Q: What surface does this nanobody cover on its target, an Acidilobus protein with a dinitrogenase iron-molybdenum cofactor biosynthesis domain?

Target: MRIAIFYGGQDFALQPLSRAEVLGIIDEEQKVVEQYENPAPEMGSQAAIEGLIELGAKAVIVRDDTLSQSEYKALKGQVKFMPTQLGNLYDVLEHLEEVKQGAKDQLEGLEQGESAQQES

Starting binder: QVQLVESGGGLVQAGGSLRLSCAASGSTFTFDVMGWYRQAPGKQREVVATSTSSGVTKYADSVKGRFTISRDNDKNTVDLQMNNLKPEDTADYYCRAFRLDSEYGYAIYWGQGTQVTVSS

Structure prediction before any mutation:
């Protein structure tokens, strides 16, 4: 499985999709992390979303601040979401099996706000 | 065959100081991140401090201002200077190293630990 993760290039700290320096692809079969310059800071979030899908990611590792609601909507149905409270790439890699077990098709917090506000 | 060995643990009175050292052997490369972790009896292992090869350091809130992490890349060592020690700093302290290698994959290494006991 290939898993997208967004982090800082110098400290490996997890960062939001819109601002992260690095788009990483964890390739579990090869046990590598492919590192790409994240296009989102200069070209917008849709470029990063299209990029990770083109790179074959089937899941995205997320914290509470990783995705905006619009980014979530664009990814929903195309990838699974793997929530974590871990703060950096190397802790995620060490606990990857536990992180994967939390994979889900939707993020409840981003769904609830949308449903509650759009009823008319 | 990478091996991490900690030293410098022991018994110290509250308010005292200790310096932990971690030496890596069997490595001909620089680690991307080295750090110190600790585990108190009955608790989960937690991060204390990390240092990246680019010089970025991070500390747990509970040790900021009291602990200092430093690296010596020539000796392949990482040290933790612990000042103003408190009984709640009592734990087994572990060295951890992380390597991200785009050709051979990533690796995480742990030392066997050294015990620190801080008495009242």
């Amino acid at each position: 499985m290939r898993i997208a993760i967004f982090y800082g290039g110098q400290d490996f700290a997890l960062q939001p999709l819109s601002r992260a320096e690095v788009l990483g692809i964890i390739d579990e079969e090869q046990k590598v992390v492919e590192q790409y310059e994240n296009p989102a800071p200069e070209m917008g979030s849709q470029a990063a979303i299209e990029g990770l899908i083109e790179l074959g990611a089937k899941a995205v590792i997320v914290r509470d601040d990783t995705l905006s609601q619009s980014e979530y909507k664009a990814l929903k149905g195309q990838v699974k979401f793997m929530p974590t409270q871990l703060g950096n790439l190397y802790d995620v890699l060490e606990h990857l099996e536990e992180v994967k077990q939390g994979a889900k098709d939707q993020l409840e917090g981003l769904e609830q706000g949308e449903s509650a506000q759009q009823e008319s | 065959q990478v091996q991490l060995v900690e030293s410098g643990g022991g018994l110290v009175q509250a308010g005292g100081s200790l310096r932990l050292s971690c030496a890596a052997s069997g490595s001909t490369f620089t680690f991307d991140v080295m750090g110190w972790y600790r585990q108190a009896p009955g608790k989960q292992r937690e991060v204390v401090a990390t240092s990246t090869s680019s010089g970025v350091t991070k500390y747990a809130d509970s040790v900021k201002g009291r602990f200092t992490i430093s690296r010596d890349n020539d000796k392949n060592t990482v040290d933790l200077q612990m000042n103003n020690l408190k009984p709640e700093d009592t734990a087994d302290y572990y060295c951890r190293a992380f390597r991200l290698d785009s050709e051979y994959g990533y690796a995480i290494y742990w030392g066997q630990g050294t015990q620190v006991t801080v008495s009242s």

A: It covers a target loop at Q10 to F12, a strand at K31 to Q35, and a helix at L89 to E94. Numbering is sequential along each chain, with no antibody scheme. All structures and binding effects here are inferred by computation rather than observed.

Q: How do S54G, R96Y and G105L together rate for affinity?

A: Negative, most likely. Binder R96 forms salt bridges with target D91 and E94 and hydrogen-bonds to the Y90 backbone, whereas tyrosine only rests against Y90. Binder G54 loses a faint contact, while L105 and Y104 engage the target strand. Losing the charge may outweigh those gains, though no substitution is isolated.

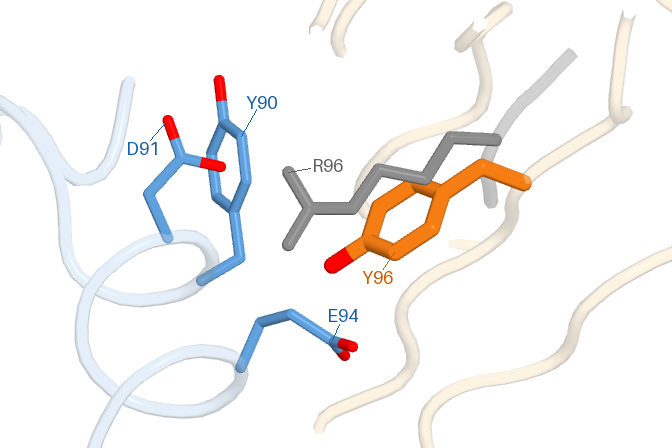
R96Y, with the old side chain gray, the new one orange, and target Y90, D91 and E94 blue. Dashes in these pictures mark polar contacts in a single prediction; a bond that most other predictions lack is treated as absent in the text.

Q: Is binding worse or better with D32Y, F98Y and G105I?

A: Far worse, by prediction. In the parent, binder D32 lies against target F12, binder F98 against target Y90 and L93, and G105 grazes the strand. All the replacements are larger, so crowding is plausible, but this candidate cannot be placed reliably.

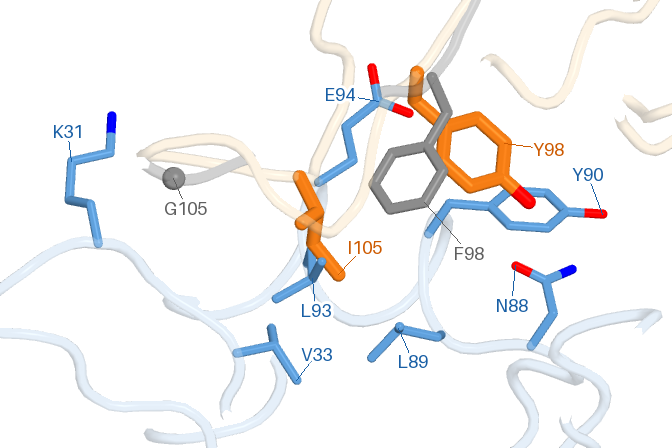
G105I and F98Y overlaid on the parent's pose, near target K31, V33, Y90 and L93.

Q: Should Y106R be considered a gain-of-binding variant?

A: No, it is predicted to lose binding badly. Y106, in the binder's CDR3, lies across target K31, V32, V33 and L93, with a backbone hydrogen bond to K31. Arginine yields no trustworthy pose, perhaps because its charge suits this largely nonpolar patch poorly.

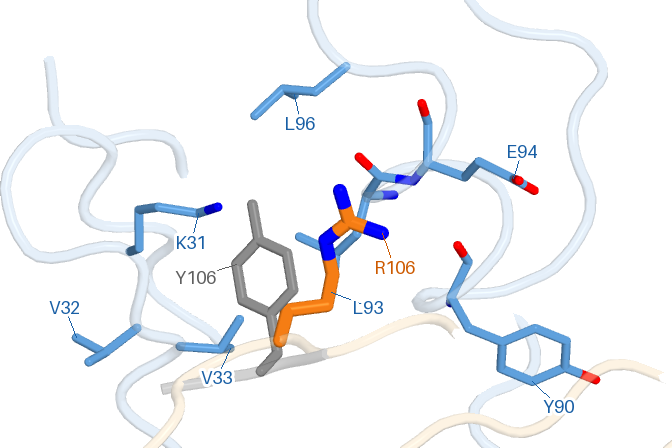
Y106R overlaid on the parent's pose, near target K31, V32, V33 and L93.

Q: Rate F98L as positive, negative or null for affinity.

A: Strongly negative, most likely. The binder's ring sits against Y90 and L93 on the target helix, and with leucine the docking becomes uncertain. Leucine is also hydrophobic, so the ring's reach or flat face probably matters.

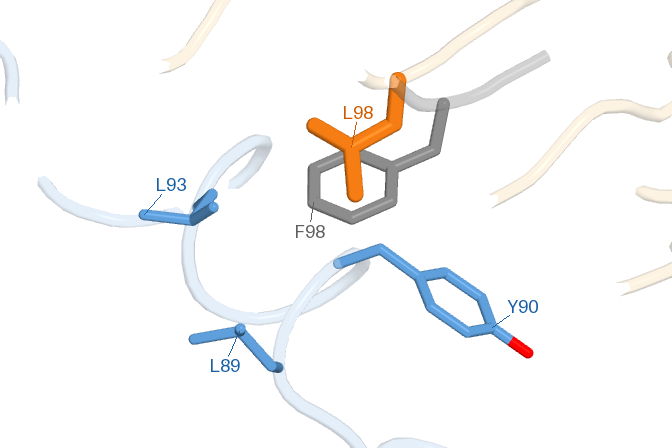
F98L beside target L89, Y90 and L93.

Q: Is binding worse or better with I108R?

A: Much worse, as modelled. Binder I108 leans on target L93 and E94. Arginine could in principle pair with that glutamate, but no dependable arrangement emerges. There may be too little room for a long side chain.

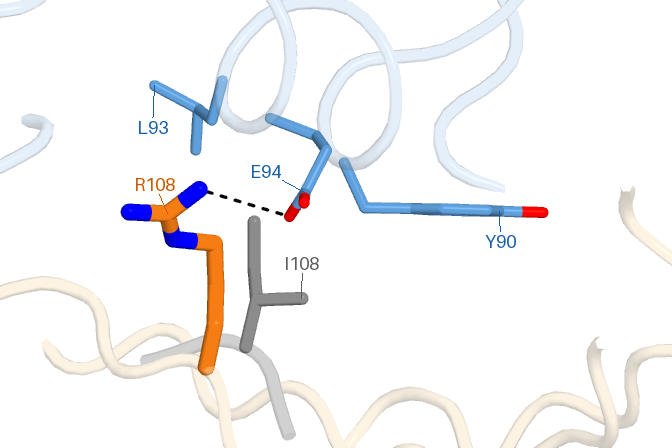
I108R beside target Y90, L93 and E94.

Q: Does F98R count as a gain of binding?

A: No, a large loss is expected. A flexible, charged group replaces the ring covering target Y90 and L93, and the binder's placement is unresolved. As with leucine, the missing aromatic surface is a likely cause.

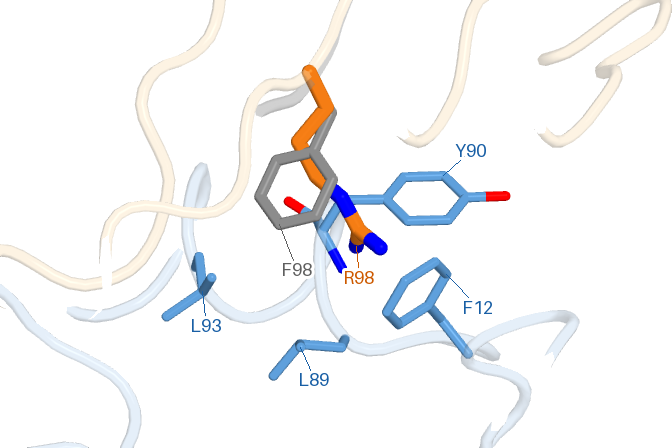
F98R overlaid on the parent's pose, near target F12, L89, Y90 and L93.

Q: How does Y106F rate for affinity?

A: Sharply negative, most likely. Only a hydroxyl disappears, yet no credible pose remains. The parent's hydrogen bond to target K31 uses the backbone, which phenylalanine shares, so the contacts do not explain this result.

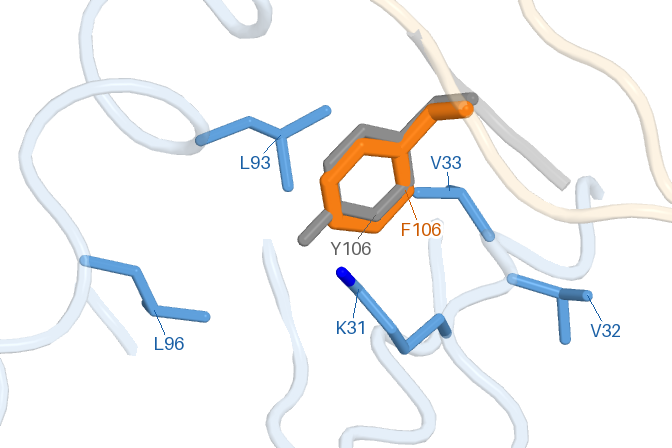
Y106F beside target K31, V32, V33 and L93.

Q: Is binding worse or better with I108G?

A: Far better, by prediction, and this candidate becomes the parent. Glycine gives up the contacts with target L93 and E94. Elsewhere, binder T52 gains a hydrogen bond to the target Q10 backbone, and binder L100 reaches target L89. Removing bulk or freeing the backbone may let the binder settle more comfortably, which also fits the arginine result.

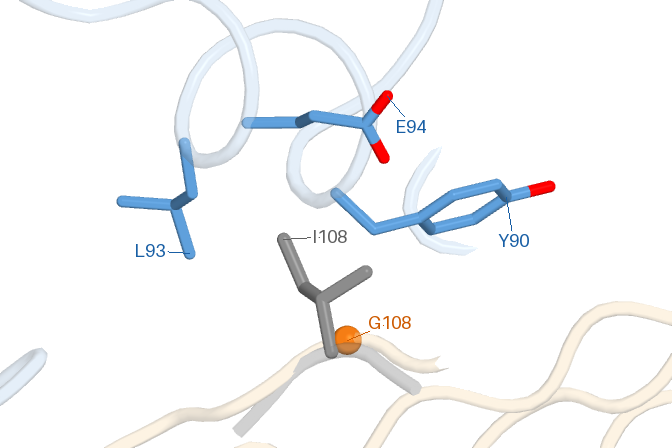
I108G beside target Y90, L93 and E94.

Q: Do S54F, L100R and Y104L make a gain-of-binding variant?

A: No, predicted binding falls steeply. In the parent, binder S54 hydrogen-bonds to the target Q10 backbone, binder L100 nestles against target F12 and L89, and binder Y104 brushes target K31. Charge in a greasy spot or bulk by the loop could hurt, but with combined changes and no reliable pose, the cause stays open.

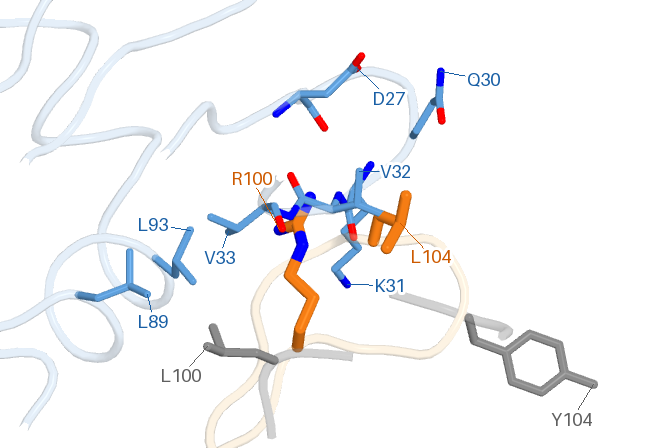
L100R and Y104L overlaid on the parent's pose, near target K31, V33, L89 and L93.

Q: Rate L100V for affinity.

A: Null, most likely, so the parent stays. Valine keeps leucine's contacts with target F12 and L89, suggesting that a somewhat smaller hydrophobic side chain suffices.

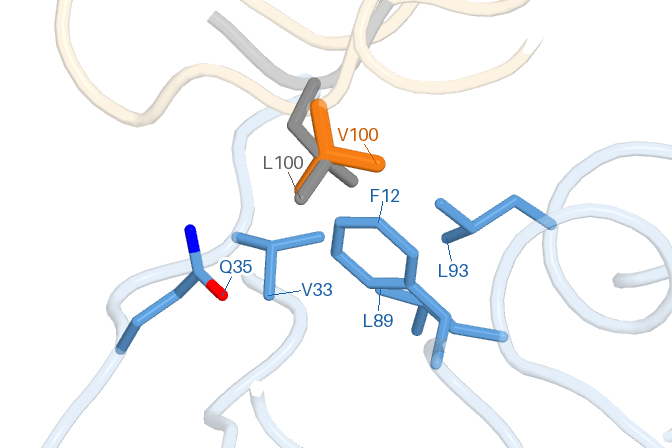
L100V beside target F12, V33, Q35 and L89.

Q: Is binding worse or better with R96K?

A: Much worse, as computed. Lysine keeps the salt bridge to target E94 but loses the one to D91, along with the packing and hydrogen bond at Y90. Charge alone seems insufficient: arginine's broad guanidinium group can serve several partners at once, which neither lysine nor tyrosine reproduces here.

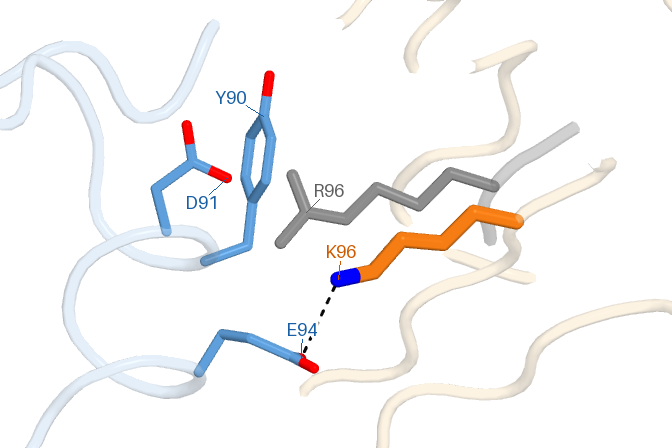
R96K beside target Y90, D91 and E94.

Q: On the parent carrying G108, is F98L a gain-of-binding variant?

A: No, a heavy loss is again predicted. Without the ring against target Y90 and L93, the binder has no settled position. The apparent need for phenylalanine holds in both parents.

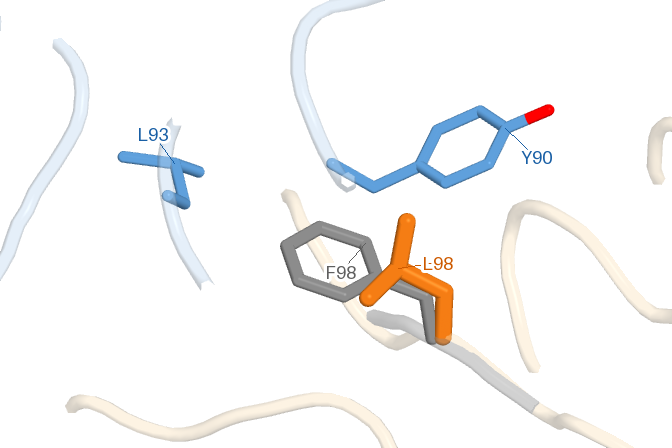
F98L overlaid on the parent's pose, near target Y90 and L93.

Q: Is T52Q positive, negative or null for affinity?

A: Very negative, most likely. Glutamine keeps the hydrogen bond to the target Q10 backbone but loses threonine's contact with target F12, and binder S54 loses its own bond to Q10. The longer side chain may disturb how CDR2 fits this loop.

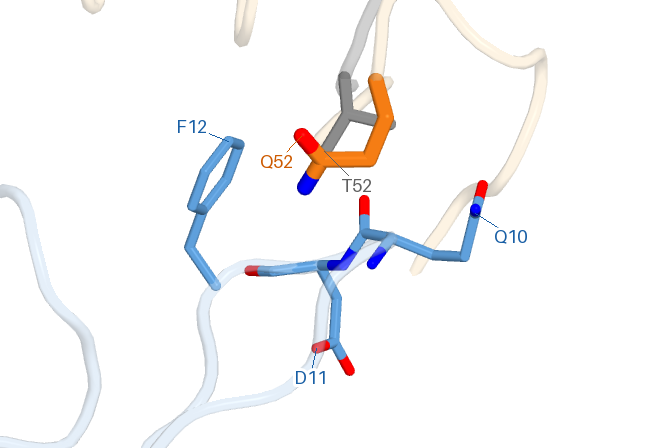
T52Q beside target Q10, D11 and F12.

Q: Is binding worse or better with S54H, K58R and Y106L?

A: Far worse, in the prediction. Histidine touches target Q10 without serine's hydrogen bond, and binder residue 58 switches its salt bridge from target D11 to D91. Leucine keeps the backbone bond to target K31 but trades target V33 and L93 for I26 and E28.

Binder L100 gains a backbone bond to target V33, but binder R96, F98 and W110 lose their respective salt bridge to D91, packing with L93 and hydrogen bond to E94 on the target helix. That loosening may explain the result, though no single substitution can be blamed.

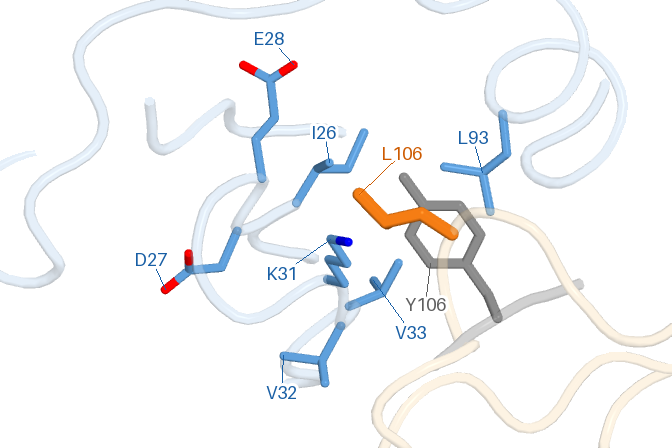
Y106L beside target I26, E28, K31, V32, V33 and L93.

Q: Should Y106I be considered a gain-of-binding variant?

A: No, it is expected to lose much of its binding. The pose is indeterminate, and a short, branched side chain probably cannot span the target strand and L93 as tyrosine does.

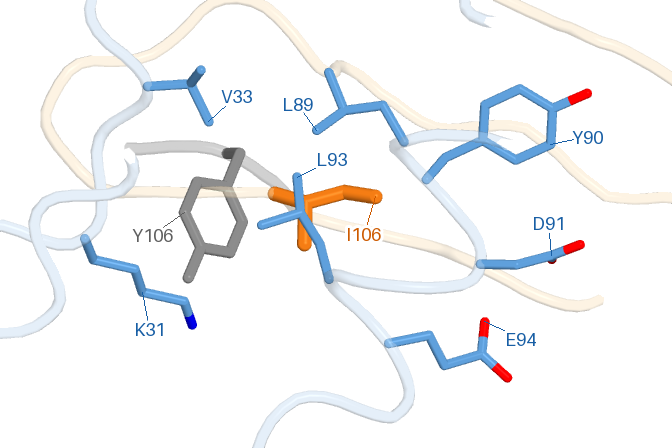
Y106I overlaid on the parent's pose, near target K31, V33 and L93.

Q: How do S54A, Y104S and G105K rate for affinity?

A: Positive, most likely, and all three pass into the new parent. Where binder Y104 only skims target K31, S104 sits against target V32 and pairs backbone to backbone with V33. Alanine gives up the hydrogen bond to target Q10, and lysine, like the glycine before it, hardly meets the strand. Binder L100 also leaves target L89, and binder Y106 loses its bond to target K31. The new pairing may outweigh these losses, but Y104S is not assessed alone.

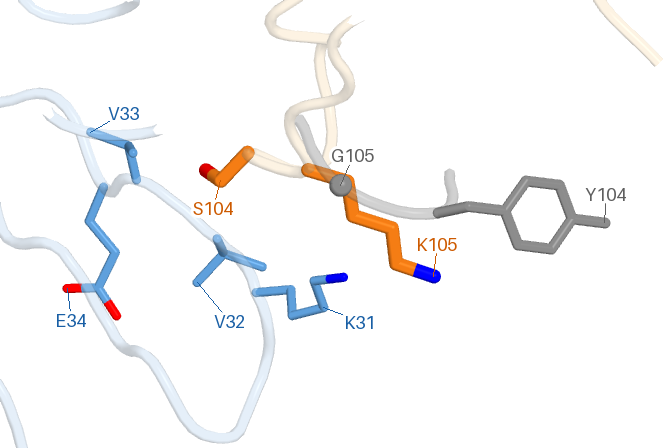
Y104S and G105K near target K31 to E34, with the old binder overlaid on the new pose.

Q: Is binding worse or better with V33L in the binder?

A: Far worse, as modelled. This CDR1 valine contacts both F12 and Y90 of the target. Leucine leaves no convincing pose, possibly because it overfills the space between them.

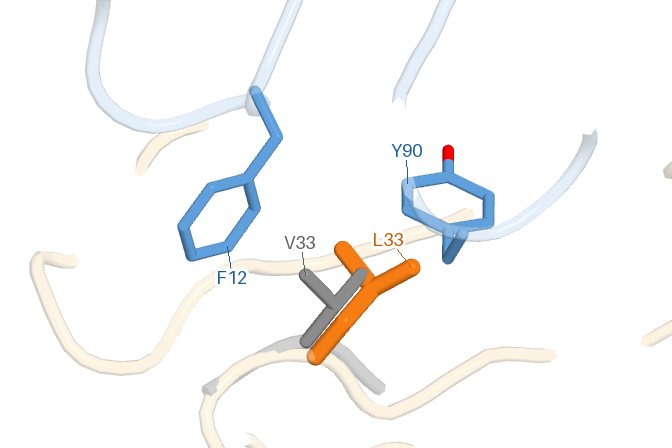
Binder V33L beside target F12 and Y90.

Q: Which design comes out best overall?

A: The one carrying S54A, Y104S, G105K and I108G. It has a confidently modelled interface and is predicted to bind far better than the start.

Final binder: QVQLVESGGGLVQAGGSLRLSCAASGSTFTFDVMGWYRQAPGKQREVVATSTSAGVTKYADSVKGRFTISRDNDKNTVDLQMNNLKPEDTADYYCRAFRLDSESKYAGYWGQGTQVTVSS

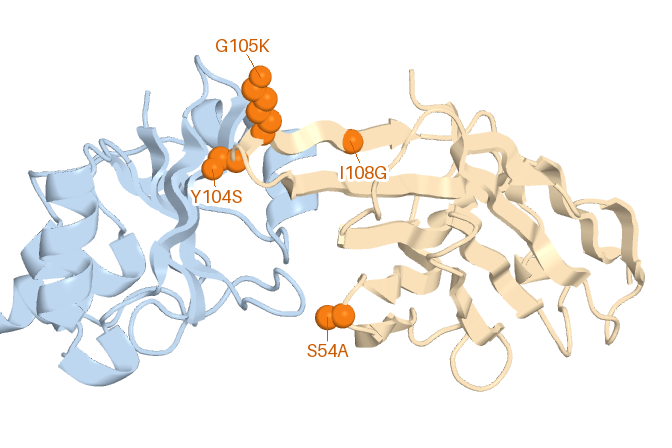
The final complex, with the target pale blue, the binder pale orange, and side chains differing from the start as orange spheres.

Q: What does this target want from a binder?

A: At the target helix, the predictions favor binder R96 to bridge the acidic pair and F98 to cover the hydrophobic face, with W110 adding a hydrogen bond. At binder position 108, they prefer glycine to isoleucine or arginine.

Along the target strand, they favor binder Y106, a modest hydrophobic residue such as leucine or valine at 100, and possibly backbone pairing through S104. At the target loop, they favor compact binder residues V33 and T52, with K58 retained opposite target D11.

They argue against lengthening binder residues 33, 52 or 108, and against placing arginine at 98 or 106. Even conservative substitutions such as R96K and Y106F are predicted to be costly.